A helical minibinder against a Bacillota histidine kinase

The starting design was a 90-residue, three-helix minibinder that lay along a helical stretch of a histidine kinase from Bacillota. Nothing was measured in the laboratory: all structures and effects on binding were computed.

Target sequence, possibly a single domain of the kinase: MDRLLTKQDLADRWQVSITTIDRWTDDGVISPVKGLPSKRFNLEHVLQLEGTEIGKLSPLERKRLERKLKQLEDEKEKLRIENEELRDYVKSIVGNGIKFIGEVAR

Starting design: HNNGKSLKQQVEDLRQDKLEYLQMIKVLTGYGLAAANLGSPKLLAKYKKKLEKEFAKLKAMMKNIPDAEVASVAQEVYDLVVDFLAVIDS

Predicted starting complex, target first:
Amino acid sequence: MDRLLTKQDLADRWQVSITTIDRWTDDGVISPVKGLPSKRFNLEHVLQLEGTEIGKLSPLERKRLERKLKQLEDEKEKLRIENEELRDYVKSIVGNGIKFIGEVAR
Amino acid sequence: HNNGKSLKQQVEDLRQDKLEYLQMIKVLTGYGLAAANLGSPKLLAKYKKKLEKEFAKLKAMMKNIPDAEVASVAQEVYDLVVDFLAVIDS
Repeated sequence: MDRLLTKQDLADRWQVSITTIDRWTDDGVISPVKGLPSKRFNLEHVLQLEGTEIGKLSPLERKRLERKLKQLEDEKEKLRIENEELRDYVKSIVGNGIKFIGEVAR
Repeated sequence: HNNGKSLKQQVEDLRQDKLEYLQMIKVLTGYGLAAANLGSPKLLAKYKKKLEKEFAKLKAMMKNIPDAEVASVAQEVYDLVVDFLAVIDS
């Protein structure tokens, strides 16, 4: 007798969002039981994923996503610093321009 | 504060901000060059030291710009500043 899990059961089990379960289903990483009106997942298939090469690929995908996130965070900080410097540069040009205009008008 | 925006969107917003600052610098430097050419390079010489300091800072930032659109605008600004400093020095 096969036990069936809901999307919420998988989300809780793997500590991920329902949206992630939907994405993995659409990508073919997990497959629902066919012929049911709502998505249900065979517990034995879930256990196979946790113990197979597909389960090993999950840690590799996580590491790839963590590297991407770090890259974006580093780019954000670099841009934040560069924008601060550019803003200060604009203020300096405007300030020098105001002094120049005042000197010309004399 | 960027609560509610994805990290990707936050980075894209900062790239757009950078382009806007570079475009403002291009316009402002072009006005300075026009003023120097029209008749007052000696008055602009008072600001030369400050402008050279800010130019060196801008030049350093331009060497590491990976986004091609931002780099293109930055090159235009660089060329204008070079022309501006050459007018002041003549």

Helix 1 supplied most of the interface. Its L7, V11 and L14 rested against the target between L69 and L79, its Q10 hydrogen-bonded to target K76, and its R15 and K18 formed salt bridges with target E75 and E82. Further along, binder Y21, L22, I25 and L28 covered a largely hydrophobic strip that included target L86, V90 and I93. Helix 2 ran back alongside, from target V104 and F100 past Y89 to E82.

1. With K18->F + Y21->E + E54->Q, the binder's engagement with the target was predicted to be severely impaired. Binder K18 had paired with target E82, Y21 had lain against target N83, L86 and R87, and E54 against target Y89. The variant could not be placed reliably. Losing a salt bridge and a broad aromatic surface together was a plausible cause, and the starting design was kept.

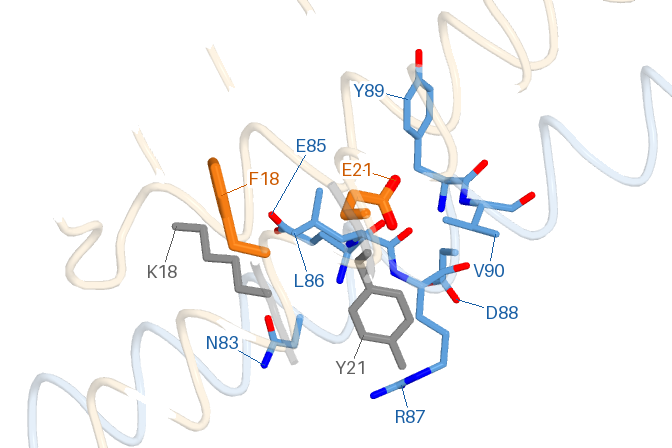
K18->F and Y21->E laid onto the earlier pose near target N83, L86 and R87, with old side chains gray, new ones orange and target residues blue. Each close-up shows one of several predicted models, with close polar atoms joined by dashes; only those that persist from model to model count as bonds in the text.

2. Against the starting design, R15->K + D17->N + Y31->F was predicted to give a better binder. In helix 1, K15 preserved the salt bridge to target E75, N17 still grazed target N83, and F31 came just within reach of target I101. Binder Y47 gained a hydrogen bond to target E103, while some hydrophobic contacts lapsed elsewhere. These small changes did not clearly explain the gain. All three swaps were carried forward.

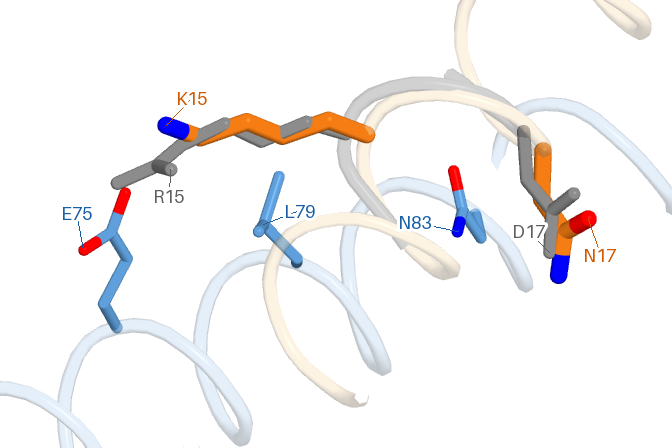
R15->K and D17->N beside target E75, L79 and N83.

3. In silico, the affinity of the G39->V + L58->V + M61->F variant declined relative to the best design so far. Binder V39 reached target F100 and V104 from a loop, and V58 still met target Y89. However, where the flexible M61 of helix 2 had spanned target E85, L86 and Y89, the stiffer phenylalanine met only L86, perhaps outweighing the new loop contacts.

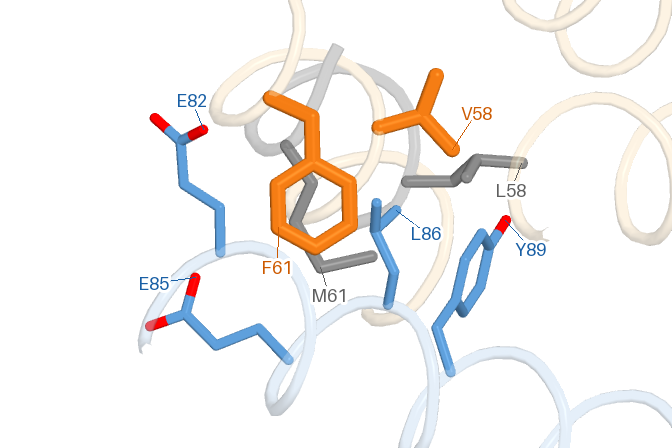
M61->F and L58->V beside target E82, E85, L86 and Y89.

4. The L28->K + A35->G + F84->L variant was expected to bind far more weakly than the best design so far. Binder L28 had nestled against target I93 and V94, A35 against target F100 and V104, and F84 had brushed F100. No dependable complex emerged. Lysine probably suited that nonpolar patch poorly, and glycine may have loosened helix 1.

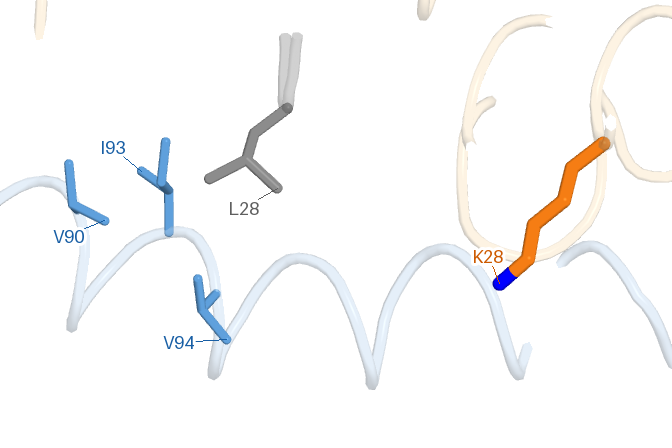
L28->K laid onto the earlier pose, with target V90, I93 and V94.

5. For V11->Y + G32->V + L44->Y, computed binding was far weaker than that of the best design so far. Binder V11 had fitted against target E75 and K76, with G32 near target F100 and L44 against it. Every swap added bulk, which suggested crowding, though there was no trustworthy structure to confirm it.

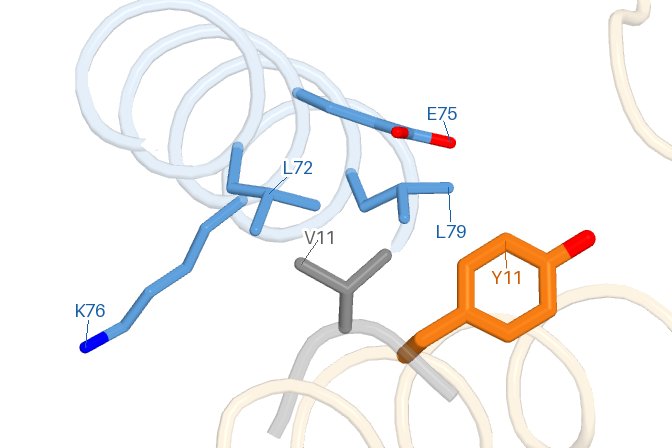
V11->Y laid onto the earlier pose, with target L72, E75, K76 and L79.

6. When the binder took on L38->V + K50->S + K57->Y, its predicted engagement was impaired. In helix 2, Y57 added target E85 to the existing contact with Y89, but the short S50 lost the lysine's hydrogen bond to target N96. Binder loop residue 38 remained peripheral, and L28 slipped off target V94. The losses apparently counted for more than the gains.

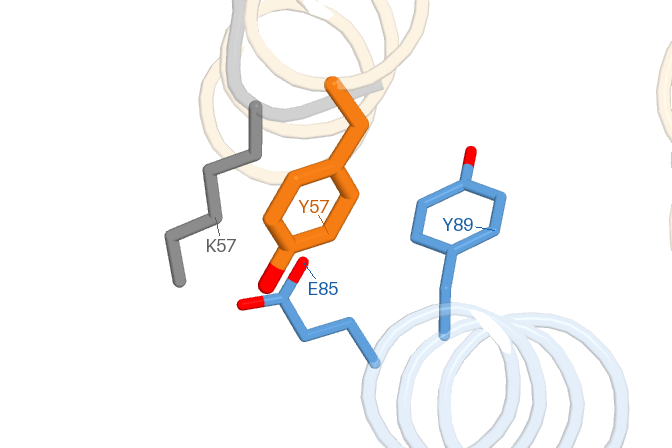
K57->Y beside target E85 and Y89, with the old binder laid onto the new pose.

7. Against the best design so far, L7->Q + Y21->R + I25->V was predicted to leave a far poorer binder. These helix 1 residues had covered the target around L72, L86 and V90, respectively, and the variant found no convincing fit. Each swap reduced hydrophobic surface, and the new arginine may also have been repelled by target R87.

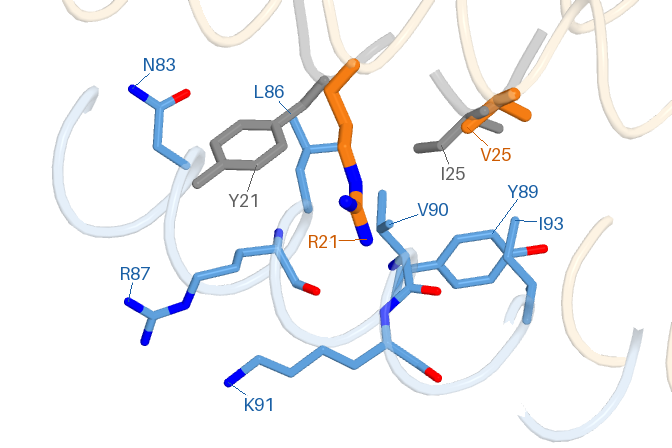
Y21->R and I25->V laid onto the earlier pose, with target L86, R87, V90 and I93.

8. The modelled affinity of Q10->I + L14->A + N17->Y fell far below that of the best design so far. Binder Q10 had hydrogen-bonded to target K76, L14 had leaned on target K76 and L79, and N17 had skirted target N83. The new arrangement was uncertain, but isoleucine's side chain could not make that bond, and alanine probably left the leucine's space unfilled.

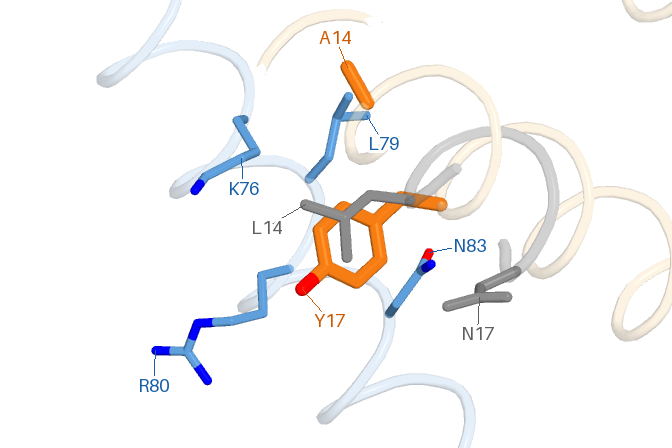
N17->Y and L14->A beside target K76, L79, R80 and N83.

9. The K18->T + A35->I + E54->V variant was expected to show much weaker binding than the best design so far. No reliable placement was found. Threonine could not replace binder K18's salt bridge to target E82, and isoleucine may have been too bulky beside target F100 and V104. Binder E54's hydrogen bond to target Y89 had involved backbone, making the valine harder to judge.

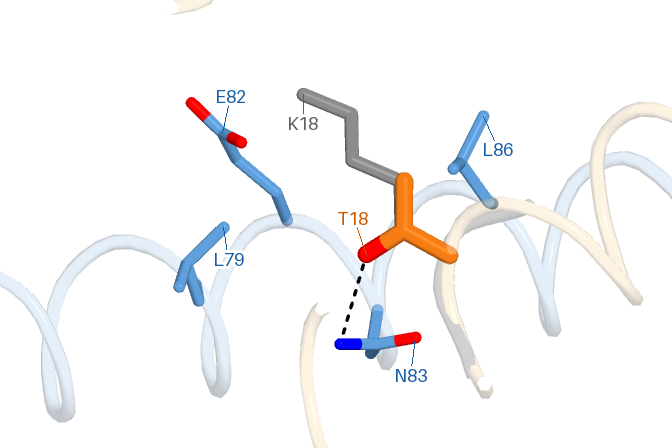
K18->T beside target L79, E82, N83 and L86.

10. Assessed next was V11->W + K15->N + M61->Y, whose predicted binding was far weaker than that of the best design so far. Asparagine removed the charge that had paired binder K15 with target E75. Large rings replaced binder V11, beside target K76, and M61, beside target L86. They may have fitted badly, although the complex was too uncertain to tell.

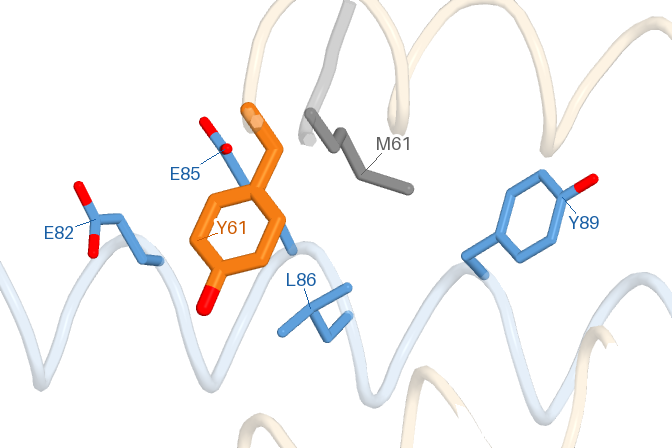
M61->Y laid onto the earlier pose, with target E82, E85, L86 and Y89.

11. With N17->M + G32->S + L43->W, the binder's modelled engagement was greatly impaired. Binder N17 and G32 had only skimmed the target, whereas L43 in helix 2 had rested on target E103 and V104. Tryptophan may have been too large there, but without a credible new structure the contacts left the loss unexplained.

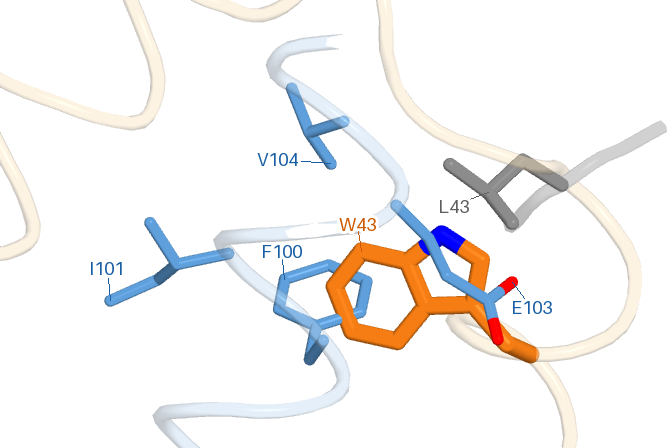
L43->W laid onto the earlier pose, with target F100, I101, E103 and V104.

12. Compared with the best design so far, Y21->Q + L28->W + M61->V was predicted to make a much poorer binder. Binder Q21 hydrogen-bonded to the backbone of target N83 and R87, W28 exchanged target I93 for G97 while keeping V94, and V61 lost target L86 and Y89. The new polar bonds seemingly could not repay the disturbed hydrophobic fit.

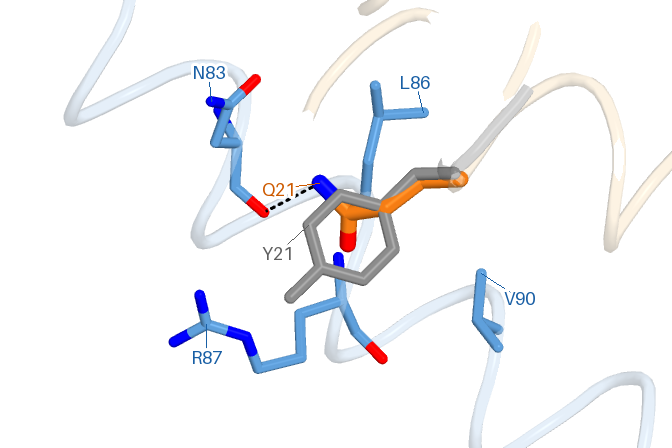
Y21->Q beside target N83, L86, R87 and V90, with the old binder laid onto the new pose.

13. In silico, the affinity of Q10->D + G32->L + E54->Y was about on par with the best design so far. Binder D10 turned a hydrogen bond to target K76 into a salt bridge, L32 reached target I93, G97 and I101, and Y54 spread over target Y89, S92 and I93 and bonded to N96. Binder I25 and L28 meanwhile lost target I93, so the larger residues may merely have displaced their neighbours. The swaps were not kept.

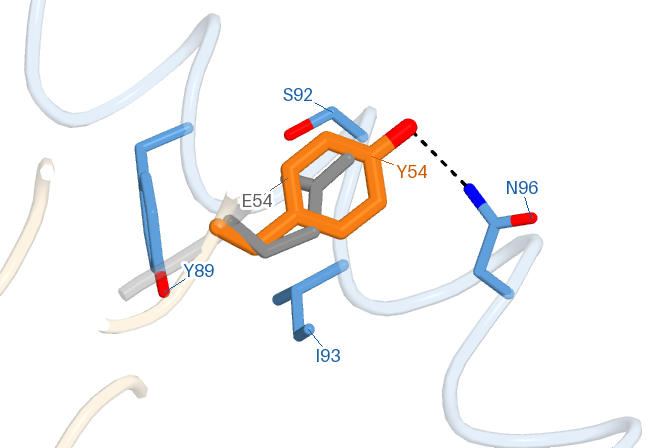
E54->Y beside target Y89, S92, I93 and N96, with the old binder laid onto the new pose.

14. The L7->M + A35->I + E54->L variant was expected to bind much less well than the best design so far. Binder M7 gained target L69 but left E73 and K76, I35 kept target F100 but lost V104, and L54 met target Y89 without the earlier hydrogen bond. Binder L43 and L44 also lost hydrophobic contacts, suggesting a poorer fit at both ends of the interface.

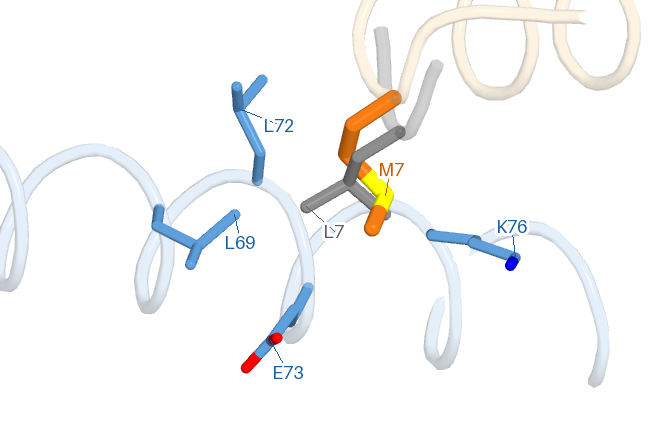
L7->M beside target L69, L72, E73 and K76.

15. For L28->Y + F55->W + K57->D, predicted binding was far weaker than that of the best design so far. Binder L28 had sat against target I93 and V94, with F55 near target Y89 and K57 against it. The variant's position remained unresolved. Larger rings may have crowded the fit, and aspartate offered less aliphatic surface than lysine.

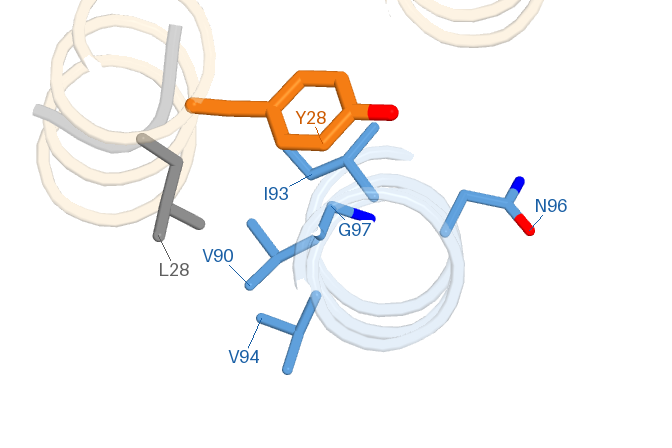
L28->Y laid onto the earlier pose, with target V90, I93, V94 and G97.

16. When the binder took on K18->L + K50->F + M61->L, its computed engagement was sharply impaired. Nonpolar side chains could sustain neither binder K18's salt bridge to target E82 nor K50's hydrogen bond to target N96, and leucine changed the shape facing target L86. No dependable structure resulted, perhaps because those polar pairings had helped align the helices.

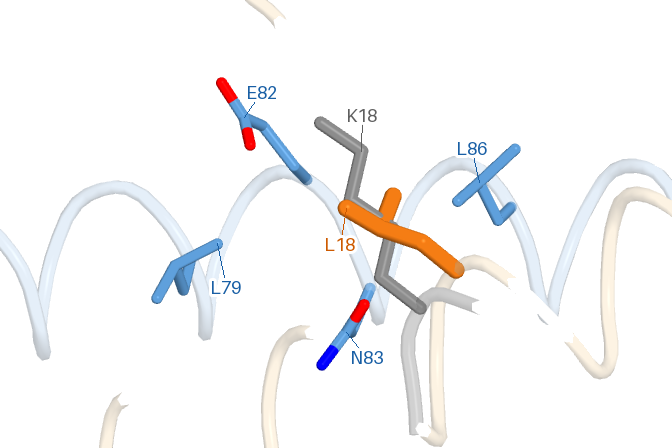
K18->L laid onto the earlier pose, with target L79, E82, N83 and L86.

17. Against the best design so far, L14->D + F55->E + L58->A was predicted to yield a far poorer binder. Binder L14 had covered target L79 and K76, while F55 and L58 had lain by target Y89. The variant could not be seated with any certainty. Burying acids is costly, and the swaps may also have weakened the binder's own core.

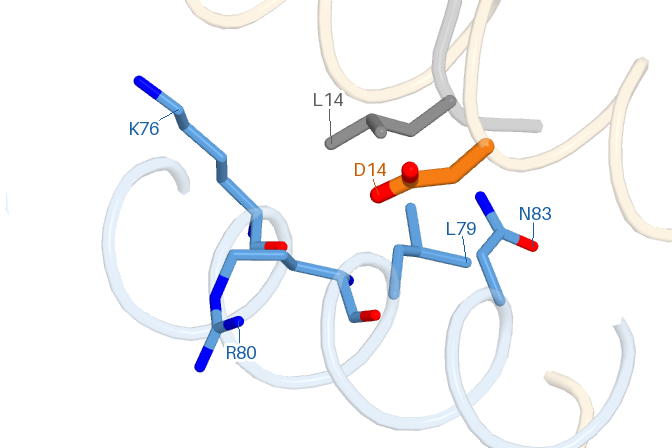
L14->D laid onto the earlier pose, with target K76, L79, R80 and N83.

18. The modelled affinity of G4->P + Q10->E + D83->N improved greatly over the best design so far. Binder E10 replaced the hydrogen bond to target K76 with a salt bridge, P4 in the opening loop made no lasting contact, and the binder's N83, in helix 3, newly grazed target I101. The binder also shifted, bringing its M24 and L28 onto target V90 and taking I25 off target I93. Charge pairing and reseating may both have helped, but no swap could be credited alone. All three were carried forward.

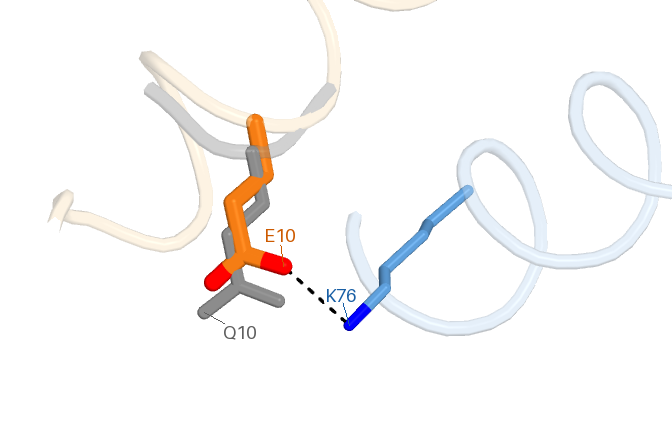
Q10->E beside target K76.

19. The E10->V + N17->D + L28->F variant was expected to bind far more weakly than the best design so far. Binder V10 lost the salt bridge to target K76, D17 only brushed that lysine, and F28 held none of the leucine's contacts with target V90, I93 and V94. The binder moved, and its helix 3 lost contacts with target K91 and V94, suggesting disruption well beyond the swapped sites.

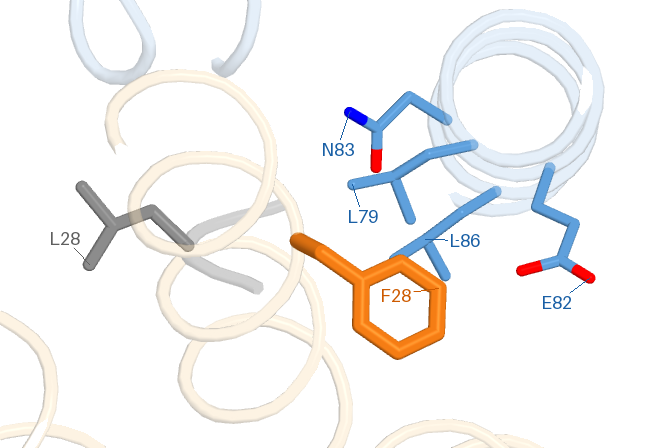
L28->F with target L79, E82, N83 and L86, the old binder laid onto the new pose.

The best design overall came from step 18. It carried G4->P + Q10->E + R15->K + D17->N + Y31->F + D83->N and was predicted to bind far better than the start, through a confidently modelled interface in which helix 3, rather than helix 2, partnered helix 1.

Final design: HNNPKSLKQEVEDLKQNKLEYLQMIKVLTGFGLAAANLGSPKLLAKYKKKLEKEFAKLKAMMKNIPDAEVASVAQEVYDLVVNFLAVIDS

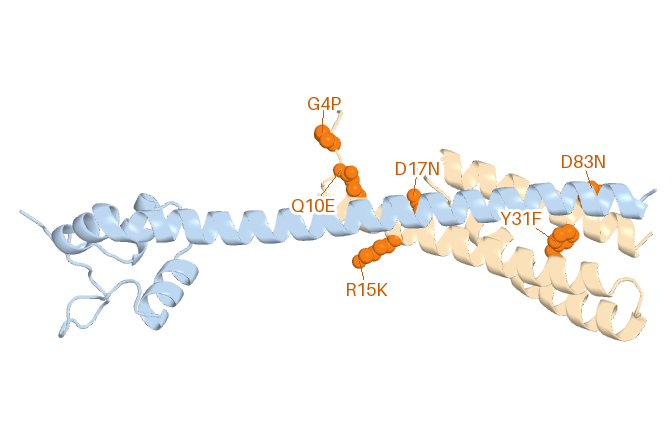
The final complex, with the target pale blue, the binder pale orange and side chains that differ from the start as orange spheres.

The predictions favored a long hydrophobic stripe bordered by complementary charges. On helix 1, that meant aliphatic side chains at L7, V11, L14, L22, M24, I25 and L28, and an aromatic Y21 over target N83, L86 and R87. Binder F31, the small A35, loop residue L38, and V73, L80 and F84 of helix 3 covered the target from V90 to V104. Acidic binder E10, E69 and E76 met target K76, R87 and K91, while basic binder K15 and K18 met target E75 and E82.

The predictions disfavored variants that removed the binder's positive charge at 15 or 18, shortened L14, gave up the ring at 21, put large rings at 11, or placed a ring or a charge at 28. Because the swaps always came in groups, each of these preferences remained an inference. Added bulk tended to bring no predicted benefit when existing contacts were lost in exchange.